The target, an antitoxin Xre/MbcA/ParS toxin-binding domain-containing protein from the Stenotrophomonas maltophilia group: MSMRIVGIDSALAGPALRSFSQIANAWSLSIVEQGAVLGQPEDVVLALAQTGVVEGLQQEALERISYVLGIYRALHTIFPNRTQADGWIRRPNNARLFNGAPALALMCSGSVDDLAAIREYLEAEGRLDAQSPAIDGPDQTEMH

The starting binder, a nanobody: EVQLVESGGGLVQAGGSLRLSCVASGITDLKDSFAWYRQPPGNERDWVATILERITLYADSVKGRFTVSRDNAKNTLYLQMNSLEPEDTATYYCWDNQSKIWGQGTLVTVSS

Predicted starting complex, target first:
């Protein structure tokens, strides 16, 4: 059974959901964390984890998955070591976007814009070796 | 206008416990992401814990000893600190991610 097409690119819904499940396992995301990332109730997340099939997903959930896939790819481009790449979202990060907290805190905020911001941050990091080292102390102003 | 006021700091012996409070005023969305940070004397401010609606995250150094919680009726965030160690000595700050506002801090000193 294939997933119901919801949103922008129906040809990618099934593969995207399978890829999300693999990434969630690689990042050791709890069911509650996965729900926060997808903007979905825990029972939907459990169904996805067990069967790989979820019908009626909203366009926003598919958009969130697209950002998560992009984050995962960017990490594995930046970090050739799999352990470093998969562990990154839980490491405290002093860049202004994260304010010393791990990216996972922002990923679980419930905001799709926060997922987009993390992907953009990582793509910028991958394009340029200019991203500053960890930022000392909390600061609402630019630290670079 | 958002204000955060921490309290509950003090001197405690190693192995002891303290509960810090952060009273928030002017908050219009109780689902905001809130966090605790700490700044050890002469050191950088470090992330300690974050609380979102149903998710709590902890720095490795405090996992199992610290618990963050909130009472939405009182607009108050808590940090329960158990099994305190001298390395936990710091000024503790409350942070509201949405408003980007810090509290003034409360000092915790853990003596050996």
């Amino acid at each position: 059974m294939s997933m119901r097409i919801v949103g922008i690119d129906s040809a990618l819904a099934g593969p995207a959901l399978r890829s999300f499940s693999q990434i969630a396992n690689a990042w050791s995301l709890s069911i509650v964390e996965q729900g926060a990332v997808l903007g979905q109730p825990e029972d939907v997340v459990l169904a996805l984890a067990q069967t790989g099939v979820v019908e009626g997903l909203q366009q926003e959930a598919l958009e969130r998955i697209s950002y998560v896939l992009g984050i995962y790819r960017a990490l594995h481009t930046i970090f050739p070591n799999r352990t470093q790449a998969d562990g990154w979202i839980r490491r405290p990060n002093n860049a202004r976007l994260f304010n010393g907290a791990p990216a996972l805190a922002l990923m679980c905020s419930g905001s799709v814009d926060d997922l987009a911001a993390i992907r953009e941050y990582l793509e910028a990091e991958g394009r340029l070796d200019a991203q500053s080292p960890a930022i000392d102390g909390p600061d609402q102003t630019e630290m670079h | 206008e958002v204000q955060l006021v921490e309290s509950g700091g003090g001197l405690v012996q190693a192995g002891g416990s303290l509960r810090l409070s952060c009273v928030a005023s002017g908050i219009t969305d109780l689902k905001d992401s809130f966090a605790w940070y700490r700044q050890p004397p002469g050191n950088e401010r470090d992330w300690v814990a974050t609380i979102l609606e149903r998710i709590t995250l902890y720095a490795d150094s405090v996992k199992g000893r610290f618990t963050v919680s909130r009472d939405n009726a009182k607009n108050t965030l808590y940090l329960q600190m158990n099994s305190l160690e001298p390395e936990d000595t710091a000024t503790y700050y409350c942070w509201d991610n949405q408003s980007k506002i810090w509290g003034q801090g409360t000092l915790v000193t853990v003596s050996s």

The nanobody's CDR2 lies against target helices bearing V32, E33, L104, A105 and C108, and reaches target E42. Framework W47 covers target P92 and the G100 to P102 loop, while framework Y37 hydrogen-bonds to target N99. Numbering is sequential along each chain, not an antibody scheme, and residues are the binder's unless marked as the target's.

All structures and binding outcomes here are computed predictions, not measurements. Each round makes one substitution in the best design so far and is compared with it.

Round 1 is N97W in CDR3, where the asparagine only grazes target L106. Should it be made, recognition is predicted to deteriorate sharply. The tryptophan lies against target N99, A101 and L106, and W102 picks up target N99, but the binder shifts, suggesting that the ring doesn't fit the original arrangement.

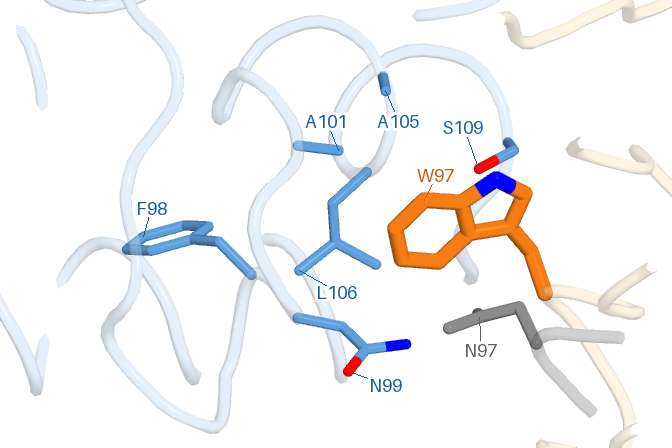
N97W near target N99, A101 and L106, with the old side chain gray, the new one orange and target residues blue. The close-ups each come from a single predicted structure, whose polar contacts are dashed; only those that persist from model to model count as bonds in the text.

Round 2, K100R, replaces a CDR3 lysine that has no stable target contact. It is a large loss for predicted binding. The binder can no longer be placed reliably, although the charge is kept, and the contacts don't explain why.

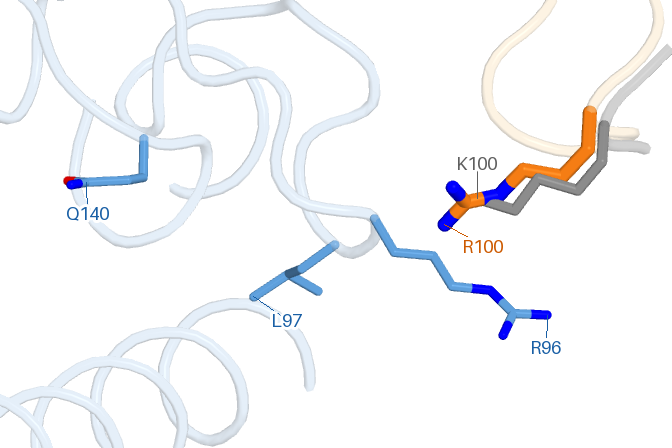
K100R with target R96, L97 and Q140.

Round 3 is R54P in CDR2, where the arginine forms a salt bridge with target E42. This sequence is expected to bind far more loosely. No dependable pose emerges, perhaps because proline both removes the charge pair and constrains the backbone.

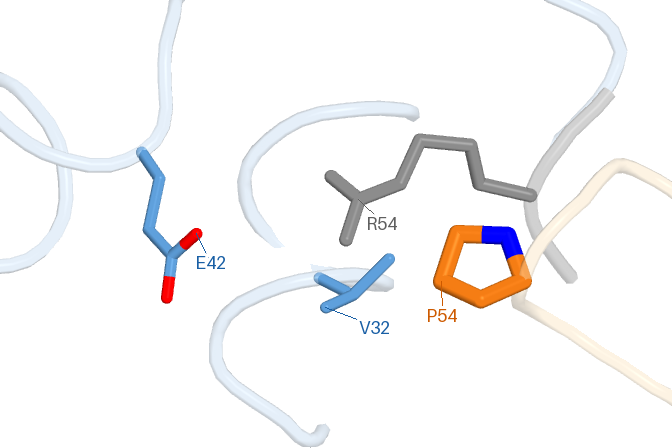
R54P with target V32 and E42.

Round 4, K100S, returns to the CDR3 lysine with no lasting partner on the target. The variant's computed affinity comes out far behind, and its placement is uncertain. Since both arginine and serine fare badly, the lysine may matter in some way the contacts don't reveal.

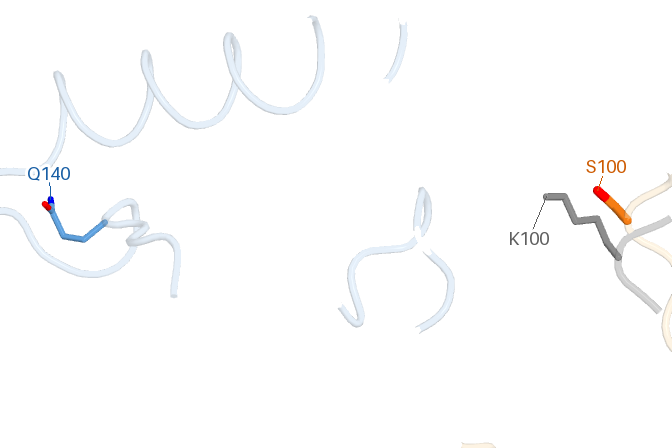
K100S with target Q140.

Round 5 is T50N in CDR2, where the threonine rests on target A105. With this substitution, predicted recognition continues essentially unaltered, and threonine stays. Asparagine meets the same alanine, so either modest polar side chain seems able to fill the space.

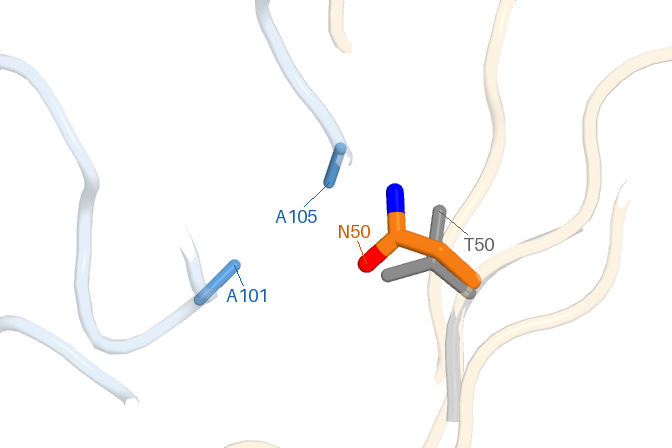
T50N with target A101 and A105.

Round 6, L52E, changes a CDR2 leucine that sits against target C108. It is a heavy loss for modelled binding. The variant has no reliable pose to inspect, but burying a carboxylate beside a largely nonpolar patch would probably be costly.

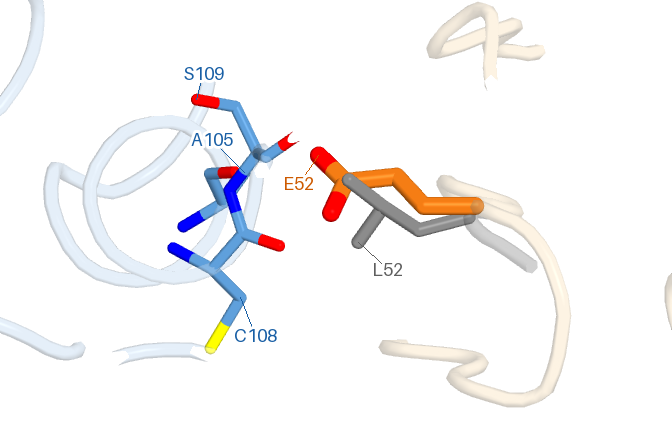
L52E, laid onto the earlier design's pose, with target A105, C108 and S109.

Round 7 is R54M, again replacing the arginine paired with target E42. The methionine sequence is predicted to bind much more loosely. Its position on the target is unresolved. Methionine is long and flexible but uncharged, which suggests that the starting design depends on the salt bridge.

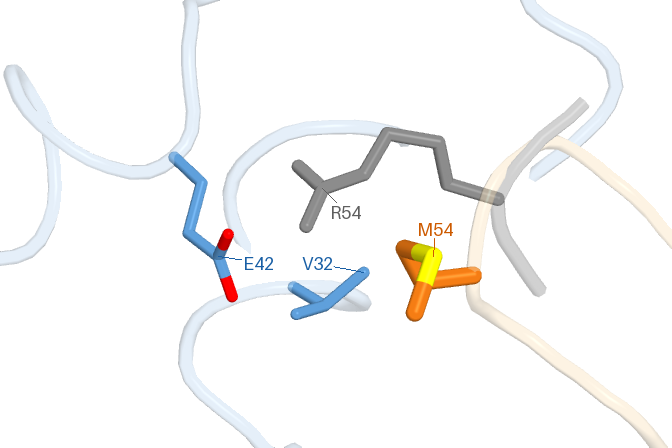
R54M with target V32 and E42.

Round 8, I55T, alters the CDR2 isoleucine nestled among target V32, E33 and C108. Its modelled affinity falls far behind. Threonine only brushes target V32, the binder moves, and Y37 loses a hydrogen bond to target N99. A smaller, more polar side chain apparently cannot anchor the loop between these helices.

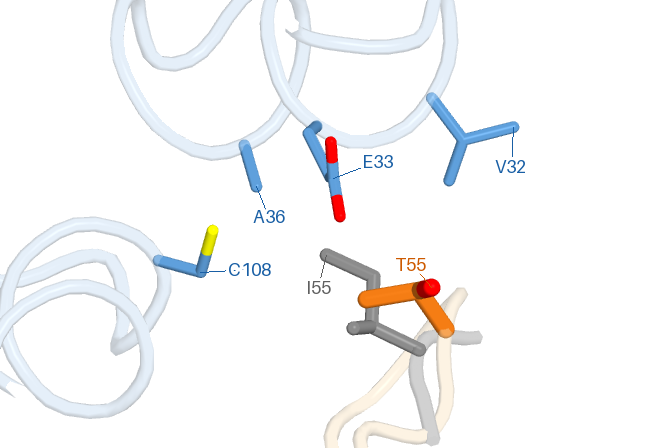
I55T with target V32, E33, A36 and C108.

Round 9 is E53P, at a CDR2 glutamate that makes no consistent target contact. Should it be made, recognition is expected to improve, and this becomes the best design so far. The proline itself just skims target S109, but L52 gains target A105, and R54 trades its salt bridge with target E42 for packing against target A36. The benefit is probably indirect, with proline holding the loop in a shape that suits its neighbours, though removing the negative charge may also help.

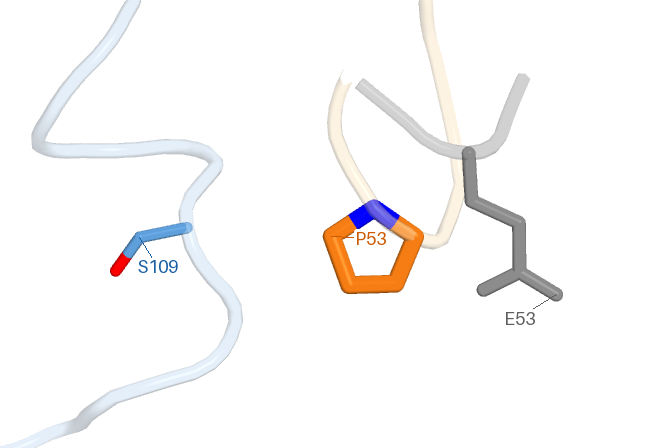
E53P with target S109.

Round 10, with P53 carried forward, is R54Y, replacing an arginine that now leans on target A36. It is a large loss for computed binding. Tyrosine makes only glancing contact with target V32, and I55 loses target C108. The rigid ring may be unable to follow the surface as a flexible chain does.

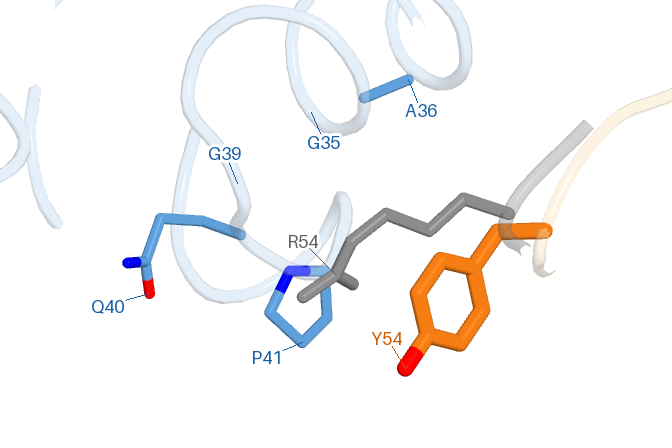
R54Y with target G35, A36, G39 and Q40.

Round 11 is L57W in CDR2, where the leucine covers target L104 and A105. This sequence is modelled as binding far more loosely. Tryptophan keeps both contacts, adds target C108 and hydrogen-bonds to target E33, while W47 picks up target P92. However, L52 loses target A105, R54 loses target A36, and W95 in CDR3 loses target N99. The larger ring seems to win its own contacts at the expense of the wider fit.

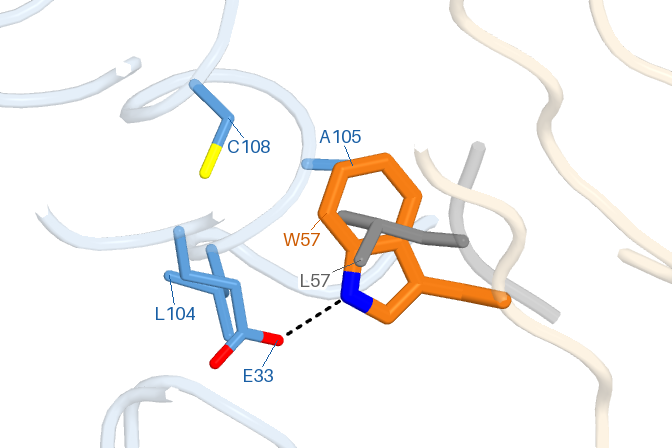
L57W with target E33, L104, A105 and C108.

Round 12, L52F, replaces the leucine now touching target A105, C108 and S109. Its predicted affinity comes out far behind. Phenylalanine reaches the same residues, but R54 comes off target A36 and I55 off target C108, as though the added bulk props the loop away from the surface.

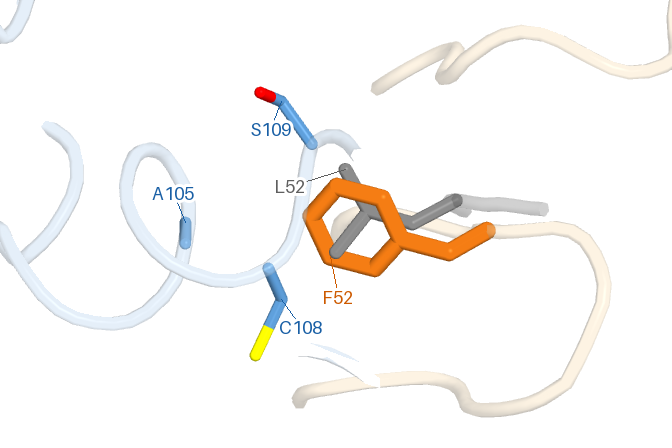
L52F with target A105, C108 and S109.

Round 13 repeats R54M, this time beside P53 and with the arginine against target A36. Predicted recognition continues about unaltered, so arginine stays. Methionine lies along target G35 and A36. The contrast with round 7 probably arises because there is no longer a salt bridge to lose, which illustrates how a substitution's effect can depend on its neighbours.

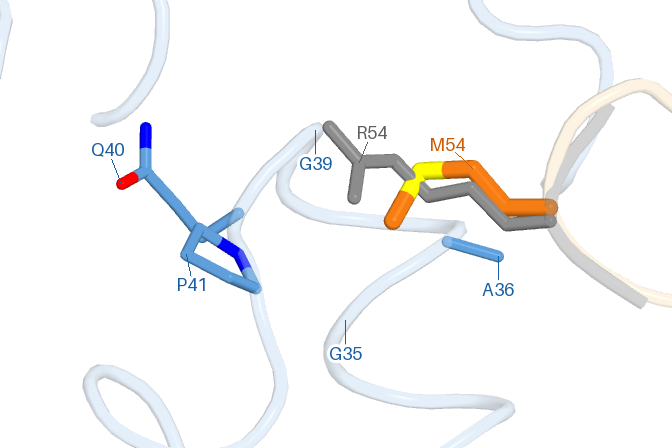
R54M with target G35, A36, G39 and Q40.

Round 14 is L52A, again at the leucine contacting target A105, C108 and S109. It is a gain for predicted binding and joins P53 in the best design so far. Alanine retains only target S109, but S33 in CDR1 now meets that serine too, I55 gains target A36, and N97 hydrogen-bonds to target D114. Trimming the side chain likely lets the surrounding loops settle closer.

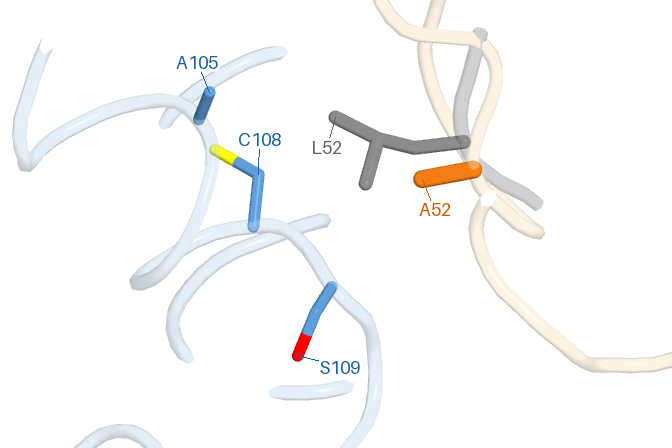
L52A with target A105, C108 and S109.

Round 15 is R54K, in a design whose arginine now runs along target A36, G39 and Q40. The lysine sequence is expected to bind about as tightly, and is not carried forward. It keeps the same contacts, suggesting that a long, flexible chain matters more here than arginine's particular head group.

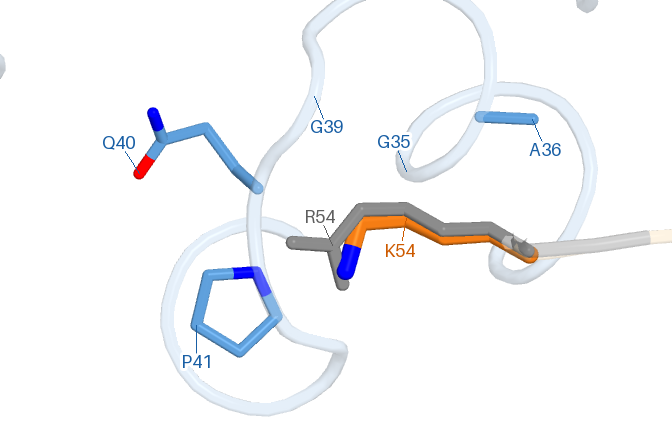
R54K with target A36, G39 and Q40.

Round 16, R54V, replaces the same arginine across target A36, G39 and Q40. Its computed affinity comes out behind. Valine holds only target A36, and is presumably too short to reach the target loop beyond the helix.

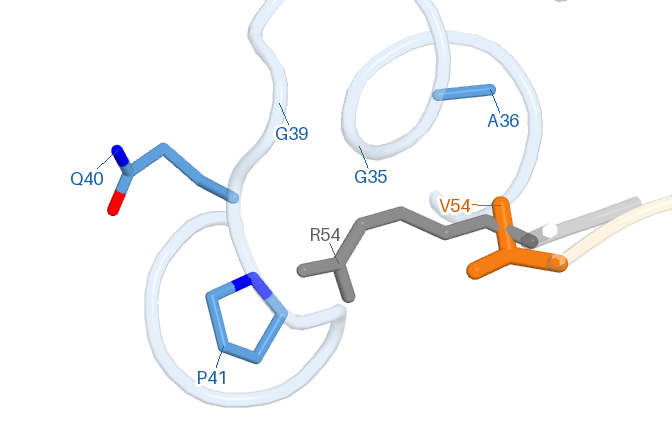
R54V with target A36, G39 and Q40.

Round 17 is I55V, where the isoleucine touches target V32, E33, A36 and C108. Should it be made, recognition is predicted to stay much the same, and isoleucine remains. Valine keeps all but target E33, while A52 loses target S109. Valine is close in shape to threonine, so round 8 may reflect polarity more than size, although the two were tried in different backgrounds.

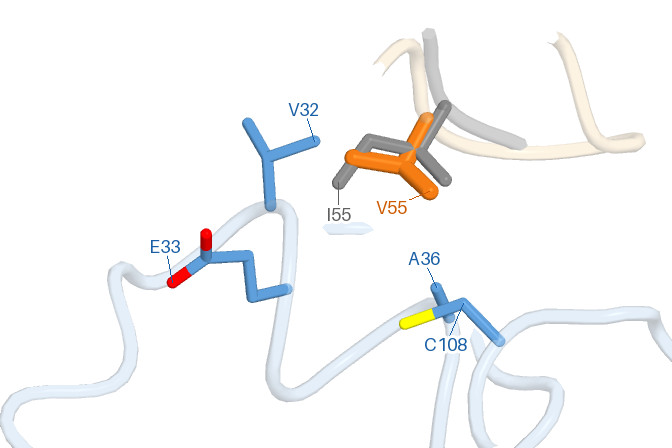
I55V with target V32, E33, A36 and C108.

Round 18, A52M, changes the alanine resting on target S109. It is a loss for modelled binding. Methionine reaches target A105, C108 and S109, as leucine did, but S33 loses target S109, T50 loses target A105 and I55 loses target A36. Once again, bulk at this position appears to hold the neighbours off the target.

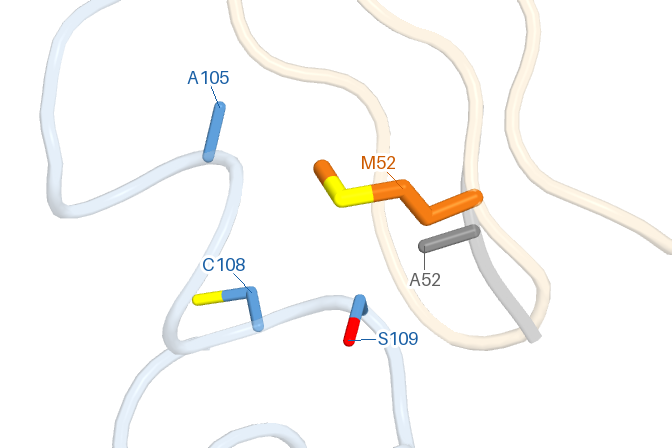
A52M with target A105, C108 and S109.

The best design overall comes from round 14. It carries L52A and E53P, has a confidently modelled interface, and is predicted to bind far better than the starting nanobody.

Its sequence: EVQLVESGGGLVQAGGSLRLSCVASGITDLKDSFAWYRQPPGNERDWVATIAPRITLYADSVKGRFTVSRDNAKNTLYLQMNSLEPEDTATYYCWDNQSKIWGQGTLVTVSS

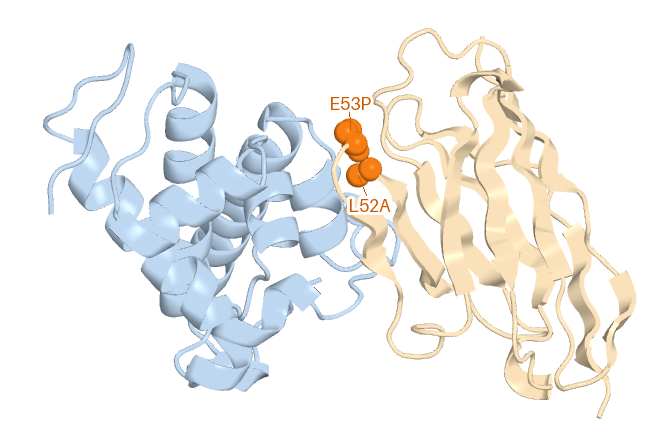
The final complex, with the target pale blue, the binder pale orange and the side chains of A52 and P53 as orange spheres.

For this target, the predictions favor a CDR2 that fits closely against the helices. Position 55 wants a branched nonpolar side chain, isoleucine or valine, among target V32, A36 and C108, with leucine at 57 over target L104, A105 and C108. Alanine at 52 and proline at 53 seem to help mostly by letting other residues seat well, and position 50 accepts threonine or asparagine against target A105. Once P53 is present, position 54 suits a long, flexible side chain along target A36, with lysine and methionine each about matching arginine where tried. Without P53, the arginine's salt bridge to target E42 appears important.

The rest of the modelled interface centres on target N99, which is hydrogen-bonded by Y37 and flanked by W95 and W102, with W47 on target A101 and P102. Those aromatic residues were never varied, so their importance is inferred from contacts alone, as is that of S33 against target S109. The predictions also favor keeping N97, which hydrogen-bonds to target D114, and K100, whose role is unexplained. They disfavor bulk or negative charge at 52, threonine at 55, tryptophan at 57 or 97, and proline, tyrosine or valine at 54. On this surface, a larger side chain that gains contacts of its own tends to lower predicted binding when it unsettles the fit around it.